Scientist: An arginine on a strand of the target, the head-tail adaptor protein from Parvularcula, lies directly under our nanobody's CDR3 loop.

The target sequence is: MIGELRDEIEILRPHRIVDEGGGYSFGYQSLGTVAARAERKRAARDRTFGAEQLRSRKSFLIRSRDDLIFEMRIVERGQTYRITDIQDQDQTGRFALIEGEEIMQ

The starting nanobody is: EVQLVESGGGLVQPGGSLRLSCAASGYTFSTLTMGWYRQAPGKGREFVAAIGRYGSTNYADSVKGRFTISRDNSKNTVYLQMNSLRAEDTAVYYCAAYDPNRPFETYWGQGTQVTVSS

This is the structural model for those sequences.
Amino acid sequence: MIGELRDEIEILRPHRIVDEGGGYSFGYQSLGTVAARAERKRAARDRTFGAEQLRSRKSFLIRSRDDLIFEMRIVERGQTYRITDIQDQDQTGRFALIEGEEIMQ
Amino acid sequence: EVQLVESGGGLVQPGGSLRLSCAASGYTFSTLTMGWYRQAPGKGREFVAAIGRYGSTNYADSVKGRFTISRDNSKNTVYLQMNSLRAEDTAVYYCAAYDPNRPFETYWGQGTQVTVSS
């Protein structure tokens, strides 16, 4: 399994940034890079206002970690993905499967 | 409010070892993901290592095999064992924490200096 994790992803978590006016905005803090197996999935369709948009989808197999949340982002090959699903891949909890949709800039 | 205090930095020769500690207070330590970051002069802060609340770990490629992160929940402390130190490891090392159940807050220590020089 480890030899099949030939890709690399960066995991980003949201965090609040307080601005000088007393309000706040959100940024992302890196939690580092991890080995992954990235696989392209069928593109997601978005039918907003009768228009269809295609967004790239990928799955990312990584070693399990106990801090994954849906608000995180995945960066792979310079492209950012929002997390749409998090699964325990092998009933022993050694691996997690993350599904993501590309965020178009 | 989480308070994080680093210790254990210092001057060491190449090939030497140091153990950094970060004591946490003001929060339930067992719920936190703990991490180490470092900042060398003239560079941005970079990720070094992280450990989840149940012990999952990950490391920057530049430190794999040389550094080990660990935690002791009974002492509210995270450690970074740094072996085979190199000049490029010279930096201020910062402890960081966040709670996955409160994902928008990141807590930082003040940093401890590590200098690797012959």

How do they meet?

Colleague: All structures and binding outcomes here are computed, not measured. That arginine is Arg13, numbering sequentially along each chain rather than by an antibody scheme. CDR3 covers it and the target's nearby Pro14, Arg16 and Phe26. CDR2 meets the target loop carrying Arg65 and Asp66, while the binder's framework residues Tyr37 and Phe47 rest against target Gln29 to Gly32.

Scientist: Call the best design so far the parent. What do Y54P, Y98F and F104L do together?

Colleague: The design ranks far worse, with no reliable placement on the target. In the parent, the CDR2 Tyr54 backbone hydrogen-bonds to target Asp66. In CDR3, Tyr98 hydrogen-bonds to target Asp67, and Phe104 lies against target Pro14, Phe26 and Glu71. Proline constrains the backbone, phenylalanine lacks the hydroxyl and leucine offers less surface, so any could contribute.

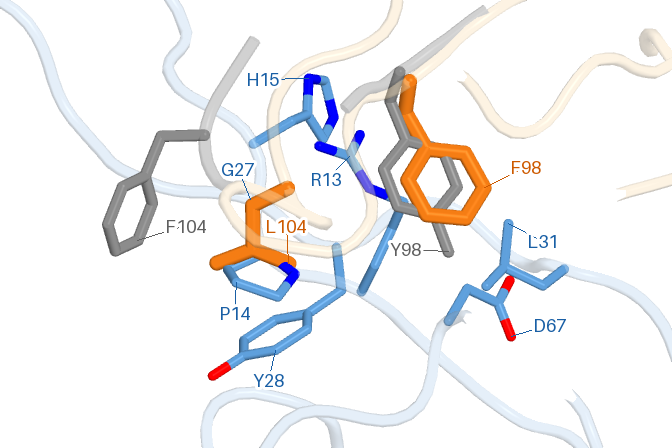
F104L and Y98F overlaid near target Arg13, Pro14, Leu31 and Asp67, with old side chains gray, new ones orange and target residues blue. The close-ups each come from a single predicted structure, whose polar contacts are dashed; the discussion ignores those that don't recur across predictions.

Scientist: And T106Y, in CDR3?

Colleague: Predicted binding is greatly reduced. The binder's Thr106 hydrogen-bonds to target Arg13 and Gln29, and with tyrosine the model finds no convincing complex. The ring may be too bulky here.

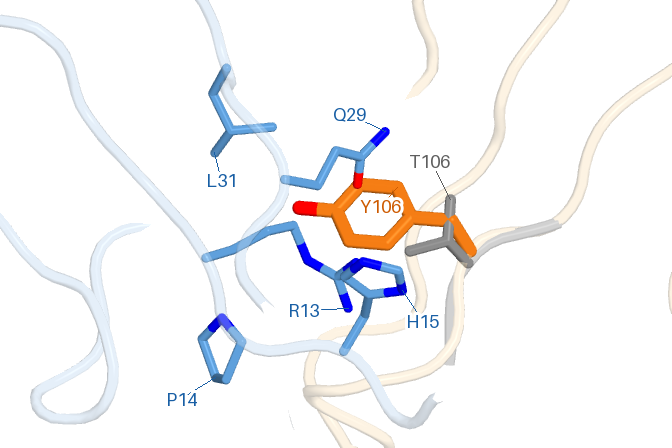
T106Y overlaid near target Arg13, His15 and Gln29.

Scientist: What about G52S, Y54L and Y98W?

Colleague: That combination ranks far worse, and its docking is uncertain. In the parent, CDR2 Gly52 grazes target Asp66, Tyr54 leans on that same aspartate, and Tyr98 covers target Arg13, Leu31 and Asp67. The edits add a side chain, remove a ring and enlarge another, and their effects can't be separated.

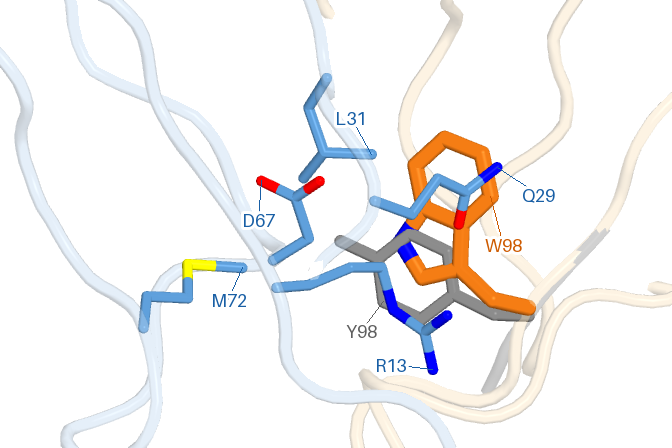
Y98W overlaid near target Arg13, Leu31 and Asp67.

Scientist: Suppose we combine G52P, N58R and F104G.

Colleague: The design is predicted to bind far more weakly, without a dependable pose. The parent's Asn58, in CDR2, hydrogen-bonds to target Arg65 and the Leu31 backbone, so arginine there could bring like charges together. Proline may distort CDR2, and glycine strips away the ring at 104. No single culprit is established.

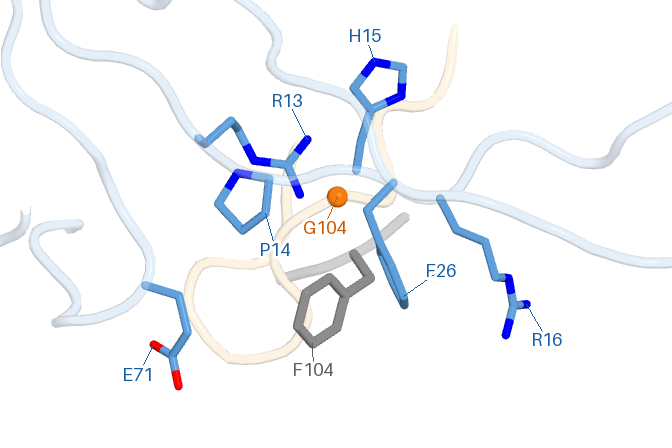
F104G overlaid near target Pro14, Arg16, Phe26 and Glu71.

Scientist: How does P100N fare, in CDR3?

Colleague: It ranks better and becomes the parent. The binder's proline simply rested against target Asp67. Asparagine keeps that contact, reaches Ile69 and hydrogen-bonds to the Asp66 backbone, something proline's side chain cannot do. Nearby, binder Gly55 and Ser56 gain hydrogen bonds to Asp66, while Arg53 loses its own and Tyr98 lets go of Asp67. The benefit may come from this whole resettling around the target loop.

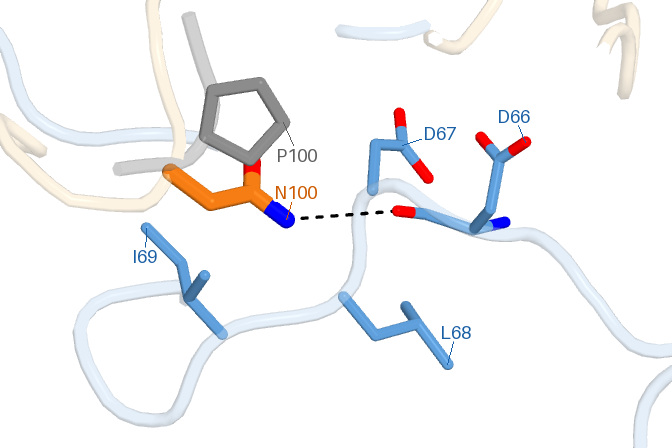
P100N beside target Asp66, Asp67 and Ile69.

Scientist: Now R53K, Y59K and N100Q?

Colleague: Predicted binding is reduced. CDR2 positions 53 and 59 only brush target Asp66 and Thr33, before and after. Gln100 retains the contact with target Ile69 but loses Asp67 and the backbone hydrogen bond. Its extra length may misplace the amide, though the lysines could also matter.

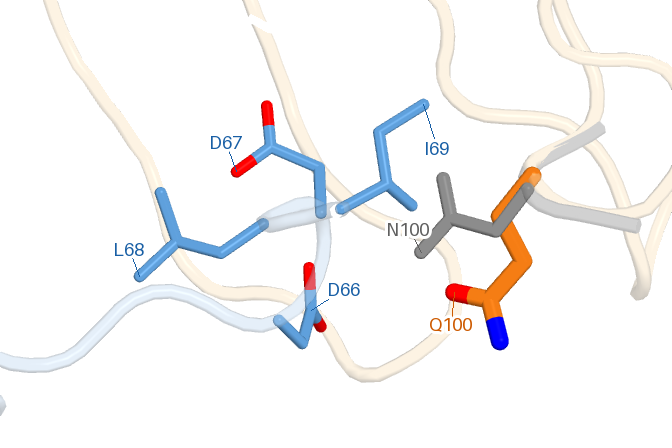
N100Q beside target Asp66, Asp67 and Ile69.

Scientist: What does Y98W do alone?

Colleague: It is predicted to boost binding, and we carry it forward. Tryptophan lies against target Arg13 and Leu31 just as tyrosine did, and binder Pro103 picks up contact with target Ile69. The contacts explain little, but a broader ring plausibly suits arginine's flat charged group and leucine's nonpolar surface. This parent includes Asn100, so the earlier combination containing Y98W isn't directly comparable.

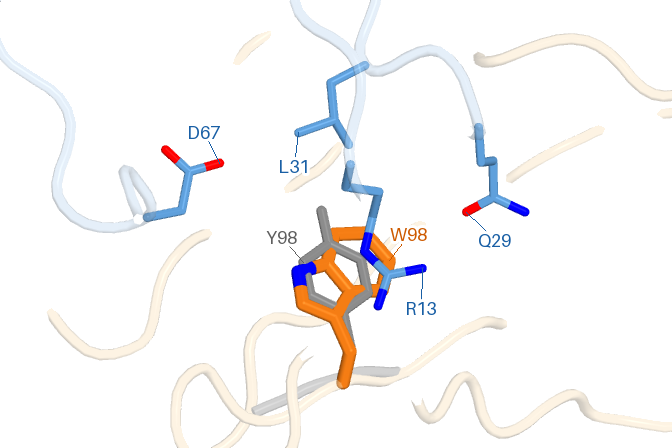
Y98W beside target Arg13, Gln29 and Leu31.

Scientist: And Y54F with D99A and N100F?

Colleague: The design ranks far worse and has no trustworthy placement. The parent's Tyr54 contacts target Asp66, and Asn100 touches target Ile69. Asp99 has no steady partner on the target but might help shape CDR3. All three edits remove polar groups near an acidic target loop, and which matters is unresolved.

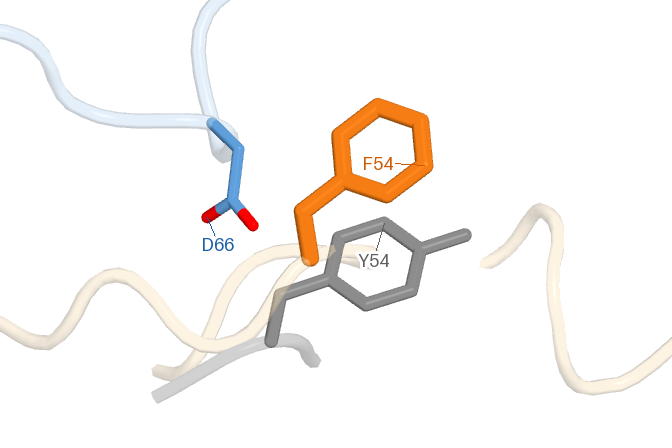
Y54F beside target Asp66.

Scientist: What happens with S56N, in CDR2?

Colleague: It is predicted to bind more weakly. The binder's Ser56 nestles against target Arg65 and Asp66, with a backbone hydrogen bond to the latter. Asparagine trades these for a hydrogen bond to the target's Ser64 backbone. Binder Gly55 also loses its bond to Asp66, and Asn58 its packing against Arg65. Binder Thr106 gains a bond to target Gln29, but that apparently doesn't offset the looser CDR2.

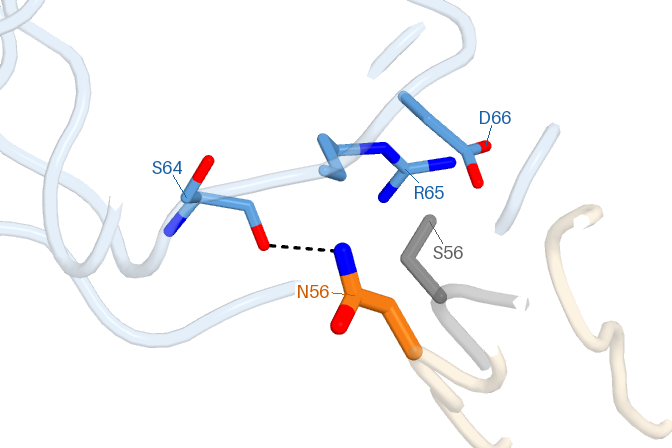
S56N beside target Ser64, Arg65 and Asp66.

Scientist: How about S56Y, Y59L and F104Y?

Colleague: Predicted binding is improved, making this the parent. Tyr56 keeps serine's contacts, including the backbone bond to target Asp66, and extends to target Ser64. Position 59 has no steady contact either way. Tyr104 keeps target Pro14, Phe26 and the backbone pairing with Arg16, but no longer lies against Glu71. The added surface at 56 is a plausible explanation, though none of these edits is isolated.

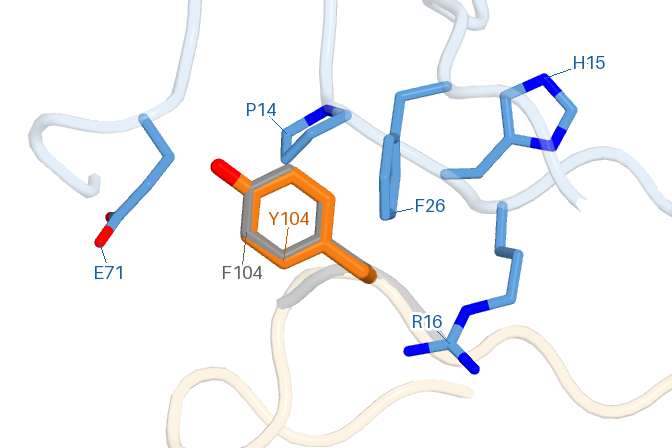
F104Y beside target Pro14, Arg16, Phe26 and Glu71.

Scientist: What follows from Y104K?

Colleague: It ranks far worse, leaving the docking unresolved. The binder's tyrosine offers target Pro14 and Phe26 a flat ring. Lysine probably covers that nonpolar patch poorly, and it brings a positive charge near target Arg16.

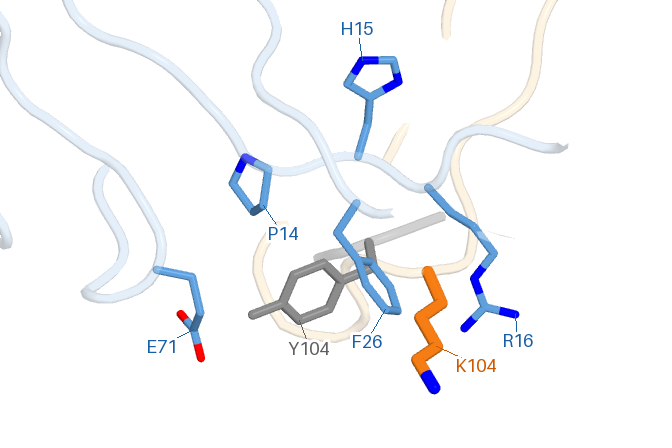
Y104K overlaid near target Pro14, Arg16 and Phe26.

Scientist: And G52S alone?

Colleague: The edit is predicted to diminish binding sharply, and no credible complex emerges. The binder's glycine hardly reaches target Asp66, so lost contacts don't explain it. There may be no room for a side chain, or CDR2 may need glycine's backbone freedom. This could also account for the earlier combination containing G52S.

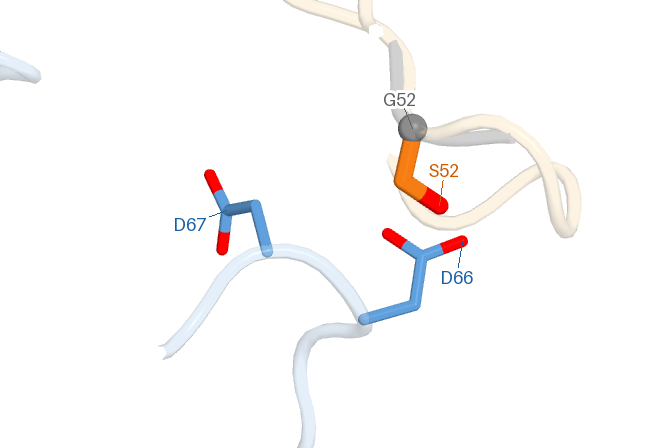
G52S overlaid near target Asp66 and Asp67.

Scientist: What does T106D give?

Colleague: Predicted binding is essentially unchanged, so the parent stays. The binder's threonine hydrogen-bonds to target Arg13, whereas aspartate bonds to target His15 and the Arg16 backbone. Binder Trp108 also reaches His15. However, Tyr104 loses its backbone pairing with Arg16 and Glu105 loses its salt bridge there, so gains and losses seem to cancel.

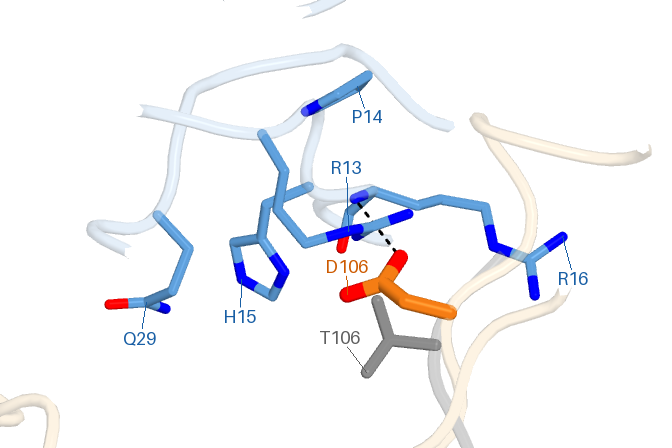
T106D beside target Arg13, His15 and Arg16.

Scientist: And Y56E?

Colleague: This design is predicted to bind much more weakly, with no settled pose. The parent's Tyr56 spans target Ser64, Arg65 and Asp66. Glutamate might seem a partner for Arg65, but it gives up the ring and puts negative charge near target Asp66 and Asp67, which probably repel it.

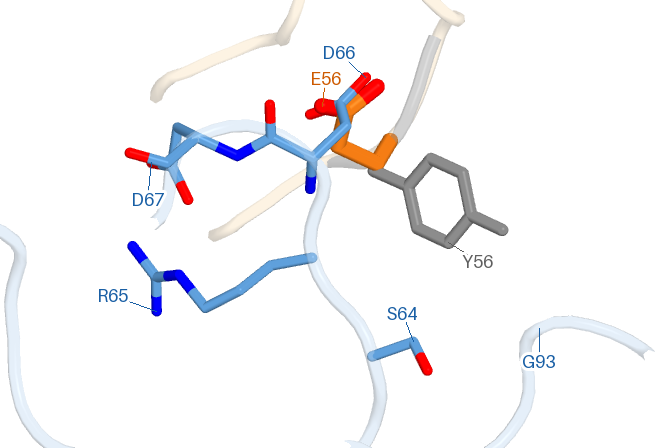
Y56E overlaid near target Ser64, Arg65, Asp66 and Asp67.

Scientist: How does T106V compare?

Colleague: It ranks about level with the parent and isn't kept. Valine resembles threonine in shape but lacks its hydroxyl, so it drops the bond to target Arg13 and rests against target His15. Elsewhere, binder Asn100 bonds to the target's Asp66 backbone and Tyr104 leans on target Arg16, while Pro103 leaves target Ile69. With aspartate and valine tolerated, and tyrosine not in the starting design, size seems to matter more here than that hydrogen bond.

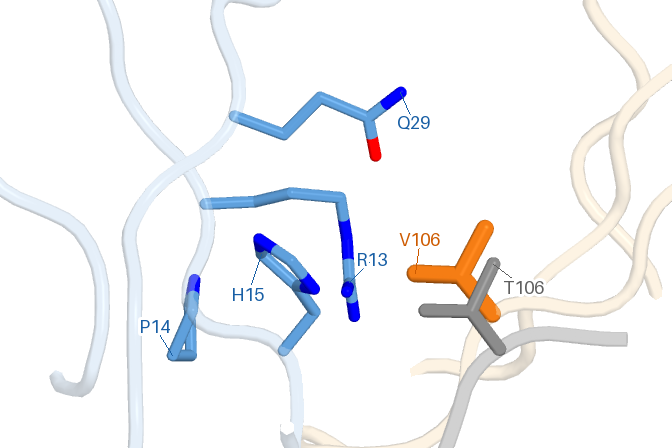
T106V beside target Arg13, His15 and Gln29.

Scientist: What about E105K, in CDR3?

Colleague: Predicted binding is greatly reduced. The binder's Glu105 forms a salt bridge with target Arg16. With lysine, the nanobody docks differently and that residue merely skims target Arg82. Since the T106D design loses the bridge without penalty, repulsion from Arg16 may matter more than the missing bridge.

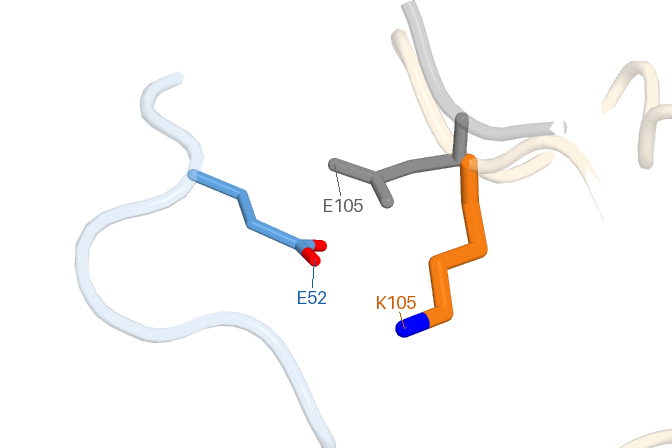
E105K near target Glu52, with the two binders overlaid.

Scientist: And G52N?

Colleague: It ranks far worse, and the model can't place it with confidence. Again the binder's glycine has only a glancing contact with target Asp66 to lose. Serine and asparagine each disrupt the prediction alone, and proline appears in a design that does too, which suggests tight space or a backbone requirement.

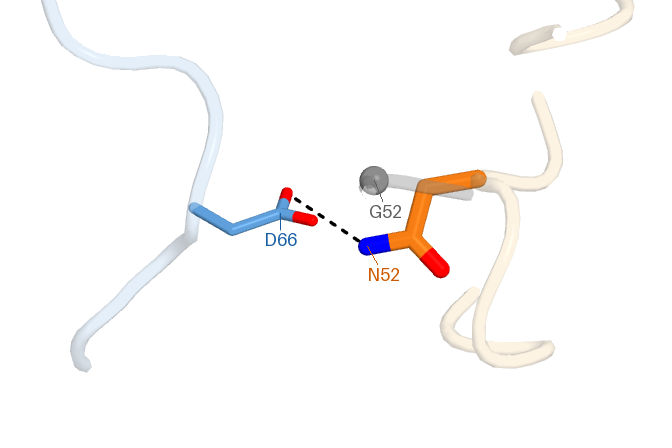
G52N overlaid near target Asp66.

Scientist: Which design is best overall?

Colleague: The one carrying S56Y, Y59L, Y98W, P100N and F104Y. It ranks far better than the start, and its predicted interface is confident.

Its sequence is: EVQLVESGGGLVQPGGSLRLSCAASGYTFSTLTMGWYRQAPGKGREFVAAIGRYGYTNLADSVKGRFTISRDNSKNTVYLQMNSLRAEDTAVYYCAAWDNNRPYETYWGQGTQVTVSS

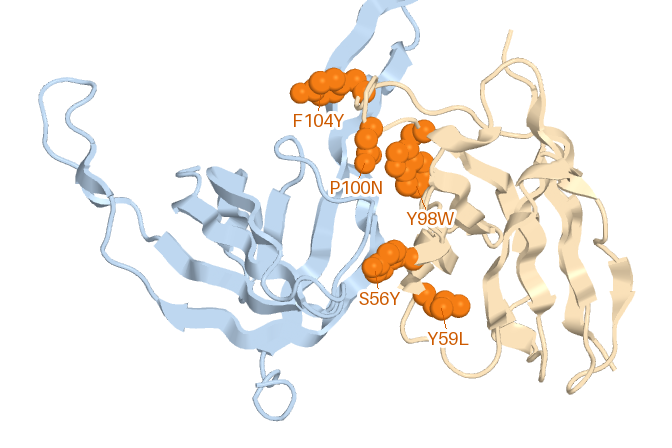
The final complex, with the target pale blue, the binder pale orange and side chains that differ from the start as orange spheres.

Scientist: So what does this target want from a binder?

Colleague: The predictions favor aromatic rings in CDR3: tryptophan at 98 over target Arg13 and Leu31, and tyrosine or phenylalanine at 104 over target Pro14 and Phe26, with its backbone paired to Arg16. They also favor asparagine at 100 beside target Asp67 and Ile69, glutamate at 105 facing Arg16, and a compact residue at 106.

In CDR2, they favor glycine at 52 and backbone hydrogen bonds from 54 through 56 to target Asp66. Tyr56 fits well there, though its gain comes with other edits. Tyr54 and Asn58 are only ever changed in combinations, and framework Tyr37 and Phe47 hold target Gln29 to Gly32 but are never varied, so their individual requirements remain open.

The predictions argue against a side chain at binder position 52, asparagine or glutamate at 56, lysine at 104 or 105, and a bulky ring at 106.